# Editing a minibinder against a putative 3-methyladenine DNA glycosylase

The target is a bacterial putative 3-methyladenine DNA glycosylase.

Target sequence: MNILPRSFYDRLAKDVAPELLGMNLIRTLDGVPRIGRIVEVEAYLGPPDLAAHSTKGLTRRTKVMYGPPGYAYVYLIYGMYHCLNAVTGPGEHSSAVLIRALEPISGVESATNGPGKLCRALGIDLSLYGHDLTEGELVIARPEGPREAFTIATSPRIGVDYAKEWALEPLRFTIAGNPFLSRR

Starting binder sequence: EKTYTMSEFLHIVNQLPQKIQIKVGKKLKELGLMPDDGDVDYKRKITEDEMLKILKESAKEVEEDEANQ

Here is the predicted structure of the unmutated complex.
């Protein structure tokens, strides 16, 4: 298993995000892996990015964003859906990449074409808040074997109309044409 | 009458205490505005009156829950 090292995450969110495409998100529950290939992500750059959770500053909820890169920031949004983010750098920068959709690879029994859906399908909840993505029960790894070539598409982030001019920034990265995108 | 997009309303909701967010999410699901799969129609409009009703009822339910613990 070729787990992404902390140095991978210790870069700008806008650079980390597209490089996560094609990597495997691996959630191990009771020794059983659930694996999805990342096909859609969004970068949240920290202040002054009005779409980022860190716009409110340091809170108990956002504390992990202000820590080192390579840790999971999991939150419950709208009281209903878990969202998984990878905290990015460089250093302690309050930025993150949201994982928005997966192609199911192994052990996945429900839909993964959306940020809440994938968390439900992989069993990702608040117990993983602050989890070290470089080890243990939730990791992101380079796939083994031959890789398909793919084209990366960029577009505005979804659901951030309130973020004014930041809503237009092309910070959503997708594997172009992939059937498991949350939105075409 | 004043309206908001679901994106704008949910941005307000996301700033509230988690216990209130849970009550709001349940009410939105009952109204057909919050799908089980998270595929929210962010462009859909909601009136200010309905938004305020949902927020007030959710806060009241949390207060009632805390009084009973």
């Amino acid at each position: 298993m070729n787990i992404l090292p902390r140095s991978f995450y210790d870069r700008l969110a806008k650079d980390v995000a597209p490089e996560l495409l094609g990597m495997n998100l691996i959630r191990t529950l009771d020794g059983v892996p659930r694996i999805g290939r990342i096909v859609e992500v969004e970068a949240y750059l920290g202040p002054p990015d009005l779409a980022a959770h860190s716009t409110k500053g340091l809170t108990r909820r956002t504390k992990v964003m202000y820590g080192p890169p390579g840790y999971a920031y999991v939150y419950l949004i709208y009281g209903m859906y878990h969202c998984l983010n990878a905290v990015t750098g460089p250093g302690e920068h309050s930025s993150a990449v949201l994982i928005r959709a997966l192609e199911p690879i192994s052990g996945v029994e429900s839909a993964t074409n959306g940020p809440g859906k994938l968390c439900r399908a992989l069993g990702i909840d608040l117990s993983l808040y602050g989890h070290d993505l470089t080890e243990g029960e939730l990791v992101i790894a380079r796939p083994e074997g031959p890789r398909e070539a793919f084209t990366i598409a960029t577009s505005p982030r979804i659901g951030v109309d309130y973020a004014k001019e930041w809503a237009l920034e092309p910070l959503r990265f997708t594997i172009a044409g992939n059937p498991f995108l949350s939105r075409r | 009458e004043k309206t908001y997009t679901m994106s704008e309303f949910l941005h307000i909701v996301n700033q509230l205490p988690q216990k209130i967010q849970i009550k709001v999410g349940k009410k939105l699901k009952e109204l057909g505005l919050m799908p089980d799969d998270g595929d929210v129609d962010y462009k859909r409009k909601i009136t200010e009156d309905e938004m305020l009703k949902i927020l007030k009822e959710s806060a009241k339910e949390v207060e009632e829950d805390e009084a009973n613990q």

Every structure and outcome here reflects how a structure prediction model sees the interface, and none comes from an experiment.

## Design 1: G25T

G25T, in the binder's second helix, gives a far better predicted binder than the starting sequence. Glycine has no side chain and only grazes the target's Y78 and M80. Threonine hydrogen-bonds to the backbone of target Y78 and rests against target M80 and Y81. It probably suits the spot because it combines a hydroxyl and a methyl in little space.

Nearby contacts shift too. Binder N14 trades its bonds to target R61 for one to the Y78 backbone, and both it and binder Q21 settle against that tyrosine. Binder Q18 releases the backbone of target L76. This design becomes the current lead.

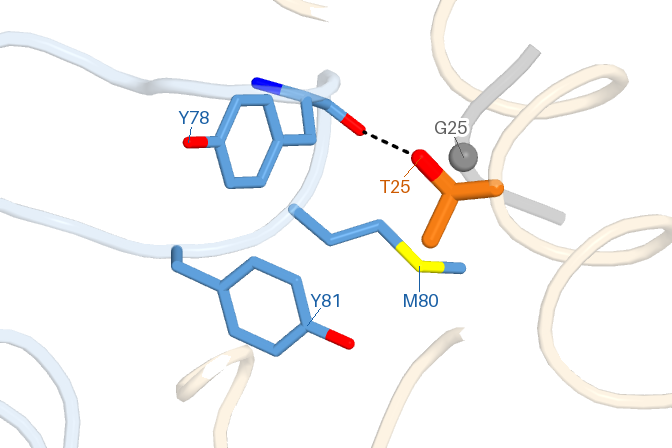
G25T beside target Y78, M80 and Y81, with the old residue in gray, the new one in orange and the target's residues in blue. Throughout, dashed lines are the polar contacts of just the one model drawn; a bond that most other predictions lack is treated as absent in the text.

## Design 2: H11D

With H11D in the first helix, the design is a poorer predicted binder than the current lead. Histidine lies against target Y162. Aspartate keeps that contact and adds a salt bridge to target K56, while the backbone of binder D36 gains a hydrogen bond to target Y81.

Those gains don't explain the decline. Perhaps a ring is a better neighbor for tyrosine than a carboxylate, which is costly to strip of water. H11 stays.

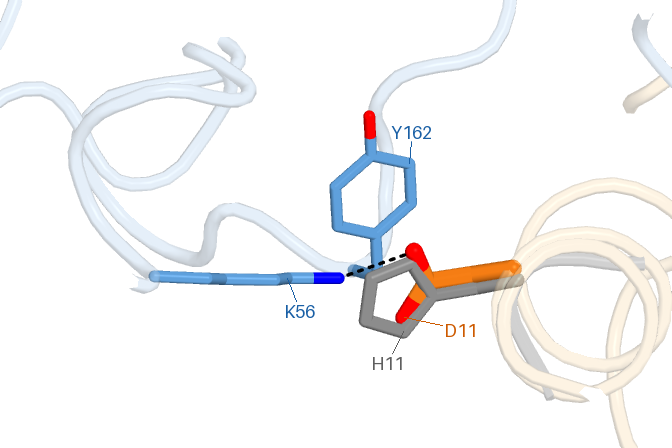
H11D with target K56 and Y162.

## Design 3: G38N + K43G

The loop edits G38N + K43G produce a poorer predicted binder. Where G38 only skims target Y78 and Y81, asparagine hydrogen-bonds to target K117 and the backbone of target N113. Binder position 43 has just a glancing contact with target D161 either way.

Next door, binder D37 loses its salt bridge to K117 and instead meets target Y81 and the G116 backbone. Binder T25 also slips off Y81. The new bonds may come at the price of a better loop arrangement, or the new glycine may loosen the chain. The effects can't be separated, and both edits are dropped.

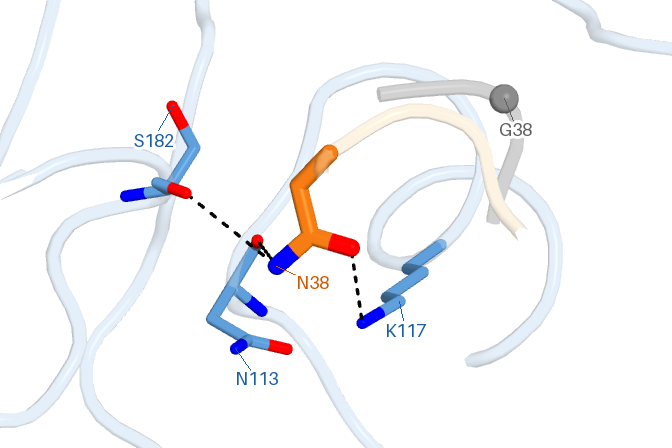
G38N near target N113, K117 and S182, with the old binder laid onto the new pose.

## Design 4: I22H + M34F

Combining I22H in the second helix with M34F in the following loop makes a poorer predicted binder. Isoleucine covers target G79 and M80, whereas histidine holds only M80. Phenylalanine meets the same target residues as methionine, Y78 and Y81. Binder Q18 picks up target L76, but binder T25 loses Y81.

A polar ring may fit the G79 and M80 surface less well than an aliphatic branch, though the stiffer phenylalanine could also be responsible. Neither edit is kept.

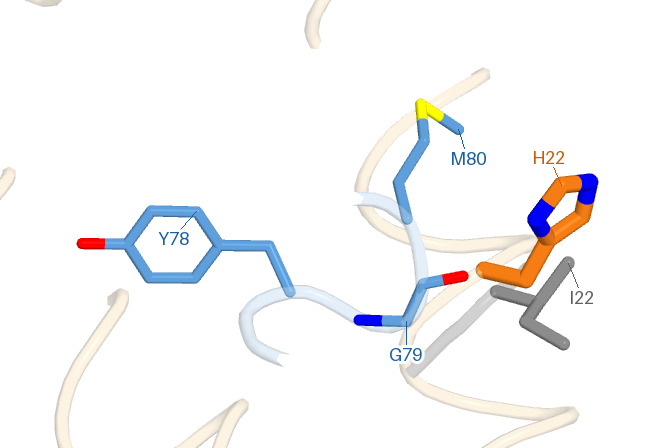
I22H alongside target Y78, G79 and M80.

## Design 5: K29I + P35Q

K29I + P35Q, in the second helix and the loop after it, yields a better predicted binder. Before the edits, both K29 and the P35 backbone hydrogen-bond to target Y81. Their replacements hardly reach it, and the backbones of binder D36 and G38 bond to it instead. Binder M34 also loses contact with Y81.

The benefit therefore looks indirect: removing the lysine, the proline or both may let the loop settle differently around this tyrosine. Neither edit can be credited alone, and both join G25T in the current lead.

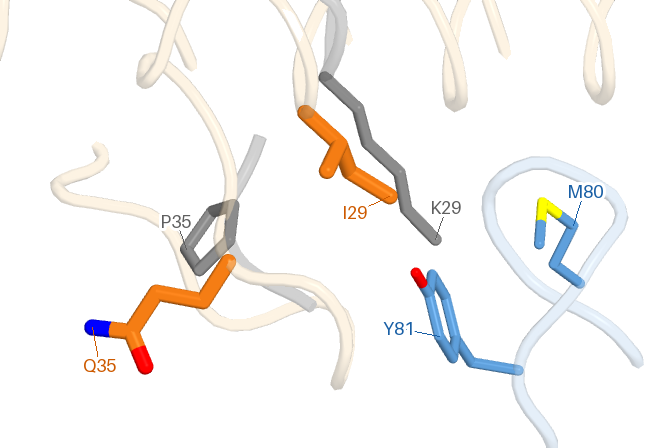
K29I + P35Q near target M80 and Y81.

## Design 6: N14I + D39Q

A poorer predicted binder results from N14I + D39Q. In the first helix, isoleucine still touches target Y78 but cannot reproduce asparagine's hydrogen bond to its backbone. In the loop, neutral glutamine gives up the salt bridge from D39 to target R183 and sits only loosely near it. Binder T5 also loses a hydrogen bond to target D161.

Each edit removes a specific polar interaction, so either could account for the decline. The current lead keeps N14 and D39.

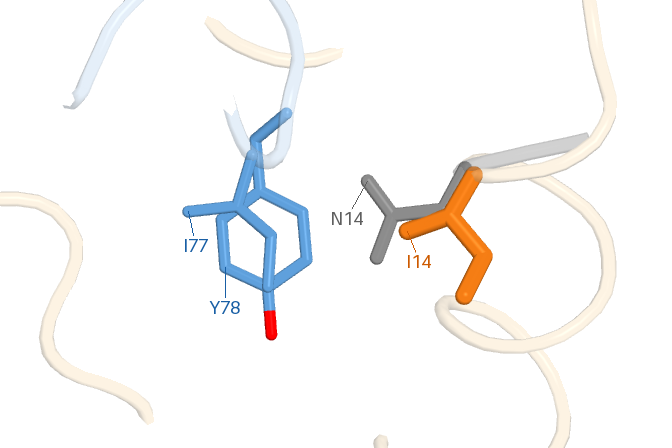
N14I next to target I77 and Y78.

## Design 7: K26E

K26E reverses a charge in the second helix and leaves predicted binding about the same. The lysine only brushes target M80, and glutamate finds no lasting partner. Binder Q18 gains a hydrogen bond to the backbone of target G79, while binder S7 loses one to the backbone of target G159. Charge appears to matter little at this edge of the interface, and the edit is not carried forward.

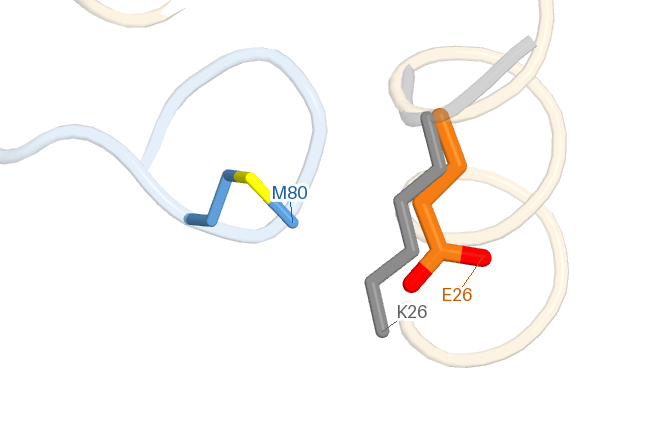
K26E with target M80.

## Design 8: Q21L

The single edit Q21L, in the second helix, makes a far poorer predicted binder. Glutamine lies against target Y78 and G79 and hydrogen-bonds to their backbone. Leucine touches the same residues, but its side chain has no polar group to bond with.

Other contacts fall away as well: binder N14 no longer leans on target Y78, and binder T25 and G38 lose their contacts with target Y81. A new bond from binder Q18 to the G79 backbone doesn't compensate. The glutamine amide probably holds the helix in register with this target loop. Q21 stays.

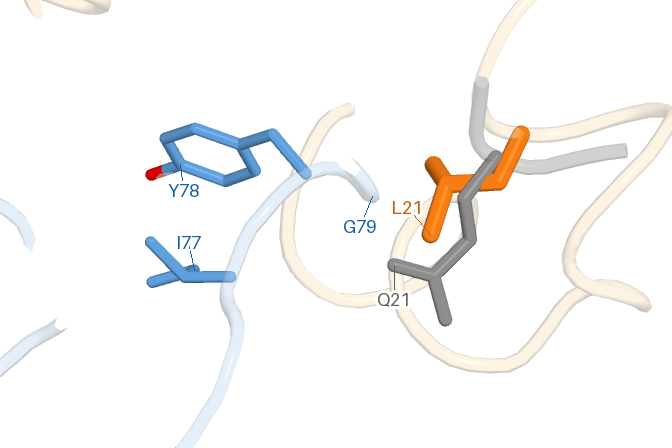
Q21L beside target I77, Y78 and G79.

## Design 9: V40P

Introducing V40P into the binder's loop gives a better predicted binder. Proline retains valine's backbone hydrogen bond to target R183 and adds contact with target Y78. Proline rings often sit well against aromatics, and the restricted backbone may also steady the loop.

Binder D36 now bonds to target Y81 through its side chain, replacing the backbone bonds from D36 and G38, and it forms a salt bridge with target R120. Binder K26 comes to rest on target M80. V40P joins the current lead.

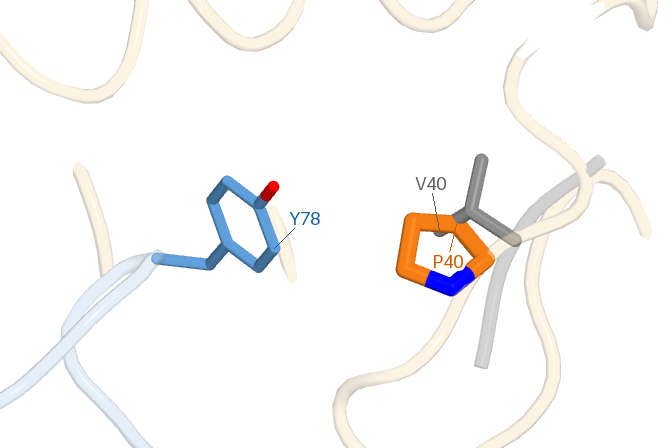
V40P with target Y78.

## Design 10: D37W + P40M

The design with D37W + P40M, both in that loop, is a poorer predicted binder. Tryptophan spreads across target Y81, K117 and R120 but forfeits aspartate's salt bridge to K117. Methionine keeps the backbone bond to target R183 and loses proline's contact with target Y78. Binder D36 also loses hydrogen bonds to Y81 and R120.

Bulk may be a poor substitute for negative charge on this basic patch, but removing the helpful proline could explain the result too. Both edits are discarded.

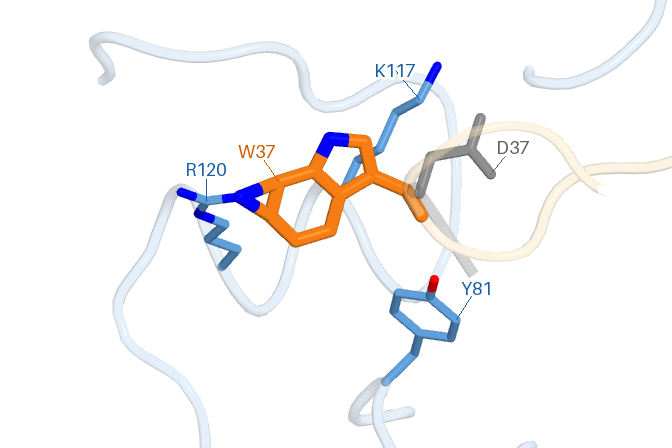
D37W among target Y81, K117 and R120.

## Design 11: V24A

Predicted binding is essentially unchanged by V24A. Neither side chain at this second-helix position makes steady contact with the target, which probably explains the tolerance. Neighboring T25 loses its contact with target Y81, suggesting that this contact alone is not decisive. The current lead keeps valine.

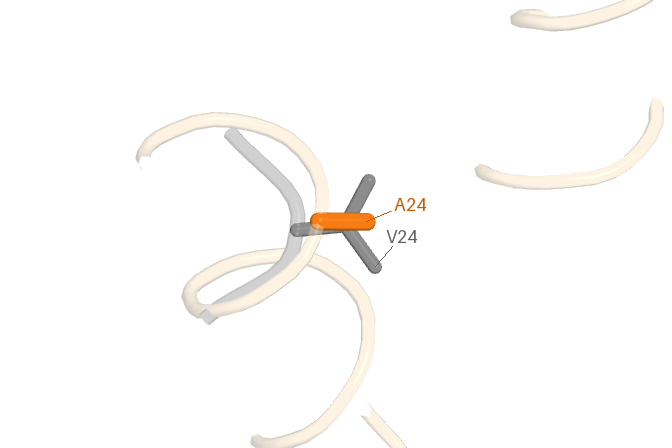
V24A, with no target residue close enough to be drawn.

## Design 12: L10V + Q21N

L10V + Q21N shortens a side chain in each of the first two helices, and the result is a far poorer predicted binder. Valine still reaches target Y78, as leucine does. Asparagine keeps glutamine's amide but loses the backbone bonds to target Y78 and G79 and scarcely meets either residue.

Binder I22 also comes off target M80, and binder D36 loses its salt bridge to target R120. New contacts from binder N14 to target I77 and binder Q15 to target K56 don't rescue the design. Together with Q21L, this suggests that position 21 needs reach as well as polarity, although L10V may contribute. Neither edit is retained.

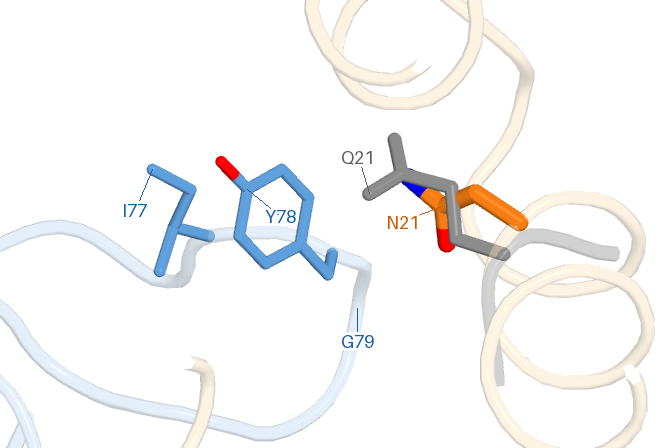
Q21N near target I77, Y78 and G79.

## Design 13: K60E

K60E, in the third helix, gives a predicted binder on a par with the current lead. Neither lysine nor glutamate engages the target, and contacts elsewhere are undisturbed. The charge reversal seems to lie outside the binding surface, and K60 stays.

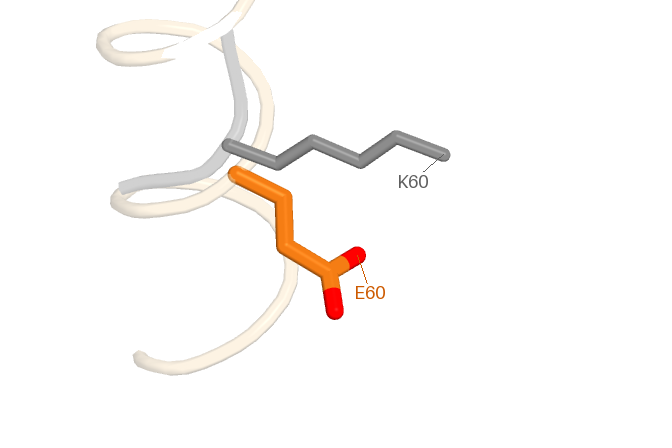
K60E, with no target residue near enough to show.

## Design 14: K45L

With K45L in the binder's second strand, predicted binding stays about level. Lysine has no consistent target partner, and leucine finds none. Added hydrophobicity presumably offers little when there is no target surface to cover. The edit is left out.

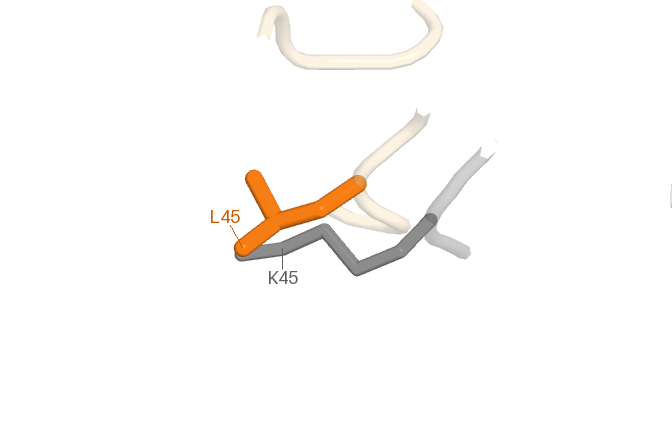
K45L, with no target residue within drawing range.

## Design 15: Q21T + T25V

Q21T + T25V, both in the second helix, makes a far poorer predicted binder. Threonine at 21 still touches target Y78 but loses contact with target G79, along with glutamine's bonds to that stretch of backbone. Valine at 25 has threonine's shape without its hydroxyl, so it sits against target Y78 and M80 with no bond to the Y78 backbone. The backbone of binder D36 also releases target R120.

Losing the helix's hydrogen bonds to this loop is the likely cause, though each edit's share is unknown. Both are dropped.

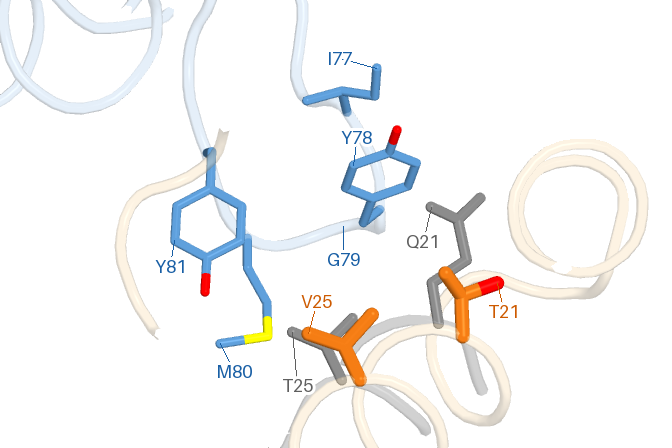
Q21T + T25V beside target I77, Y78, G79, M80 and Y81.

## The overall best design

The best is design 9, carrying G25T + K29I + P35Q + V40P. It is a far better predicted binder than the start, and its interface is modelled with confidence.

Final binder sequence: EKTYTMSEFLHIVNQLPQKIQIKVTKKLIELGLMQDDGDPDYKRKITEDEMLKILKESAKEVEEDEANQ

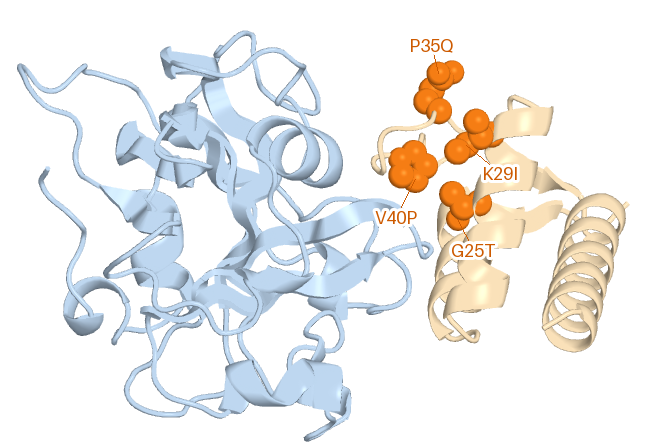
The whole final complex, with the target in pale blue, the binder in pale orange and side chains that differ from the start as orange spheres.

## What this target wants from a binder

Above all, the predictions favor polar side chains that reach the backbone of target Y78 and G79: glutamine at binder position 21, threonine at 25 and, less certainly, asparagine at 14. Nonpolar contacts surround these bonds, with binder L10, M34 and P40 against target Y78 and binder I22 over target G79 and M80. Rings complete the surface, with binder H11 on target Y162 and binder Y42 bonding to Y78 while covering target I158 and G159.

In the binder's loop, the favored arrangement has proline at 40 and acids facing the target's basic residues: D36 to R120, D37 to K117, and D39 to R100 and R183. Binder I29 and Q35 are supported only as a pair.

The predictions argue most strongly against replacing Q21, since every design with a nonpolar or shorter residue there is a far poorer predicted binder. They also disfavor aspartate at 11, despite its new salt bridge, and combinations that break the loop's existing salt bridges. The edits tried at binder positions 24, 26, 45 and 60 are tolerated but bring no predicted gain.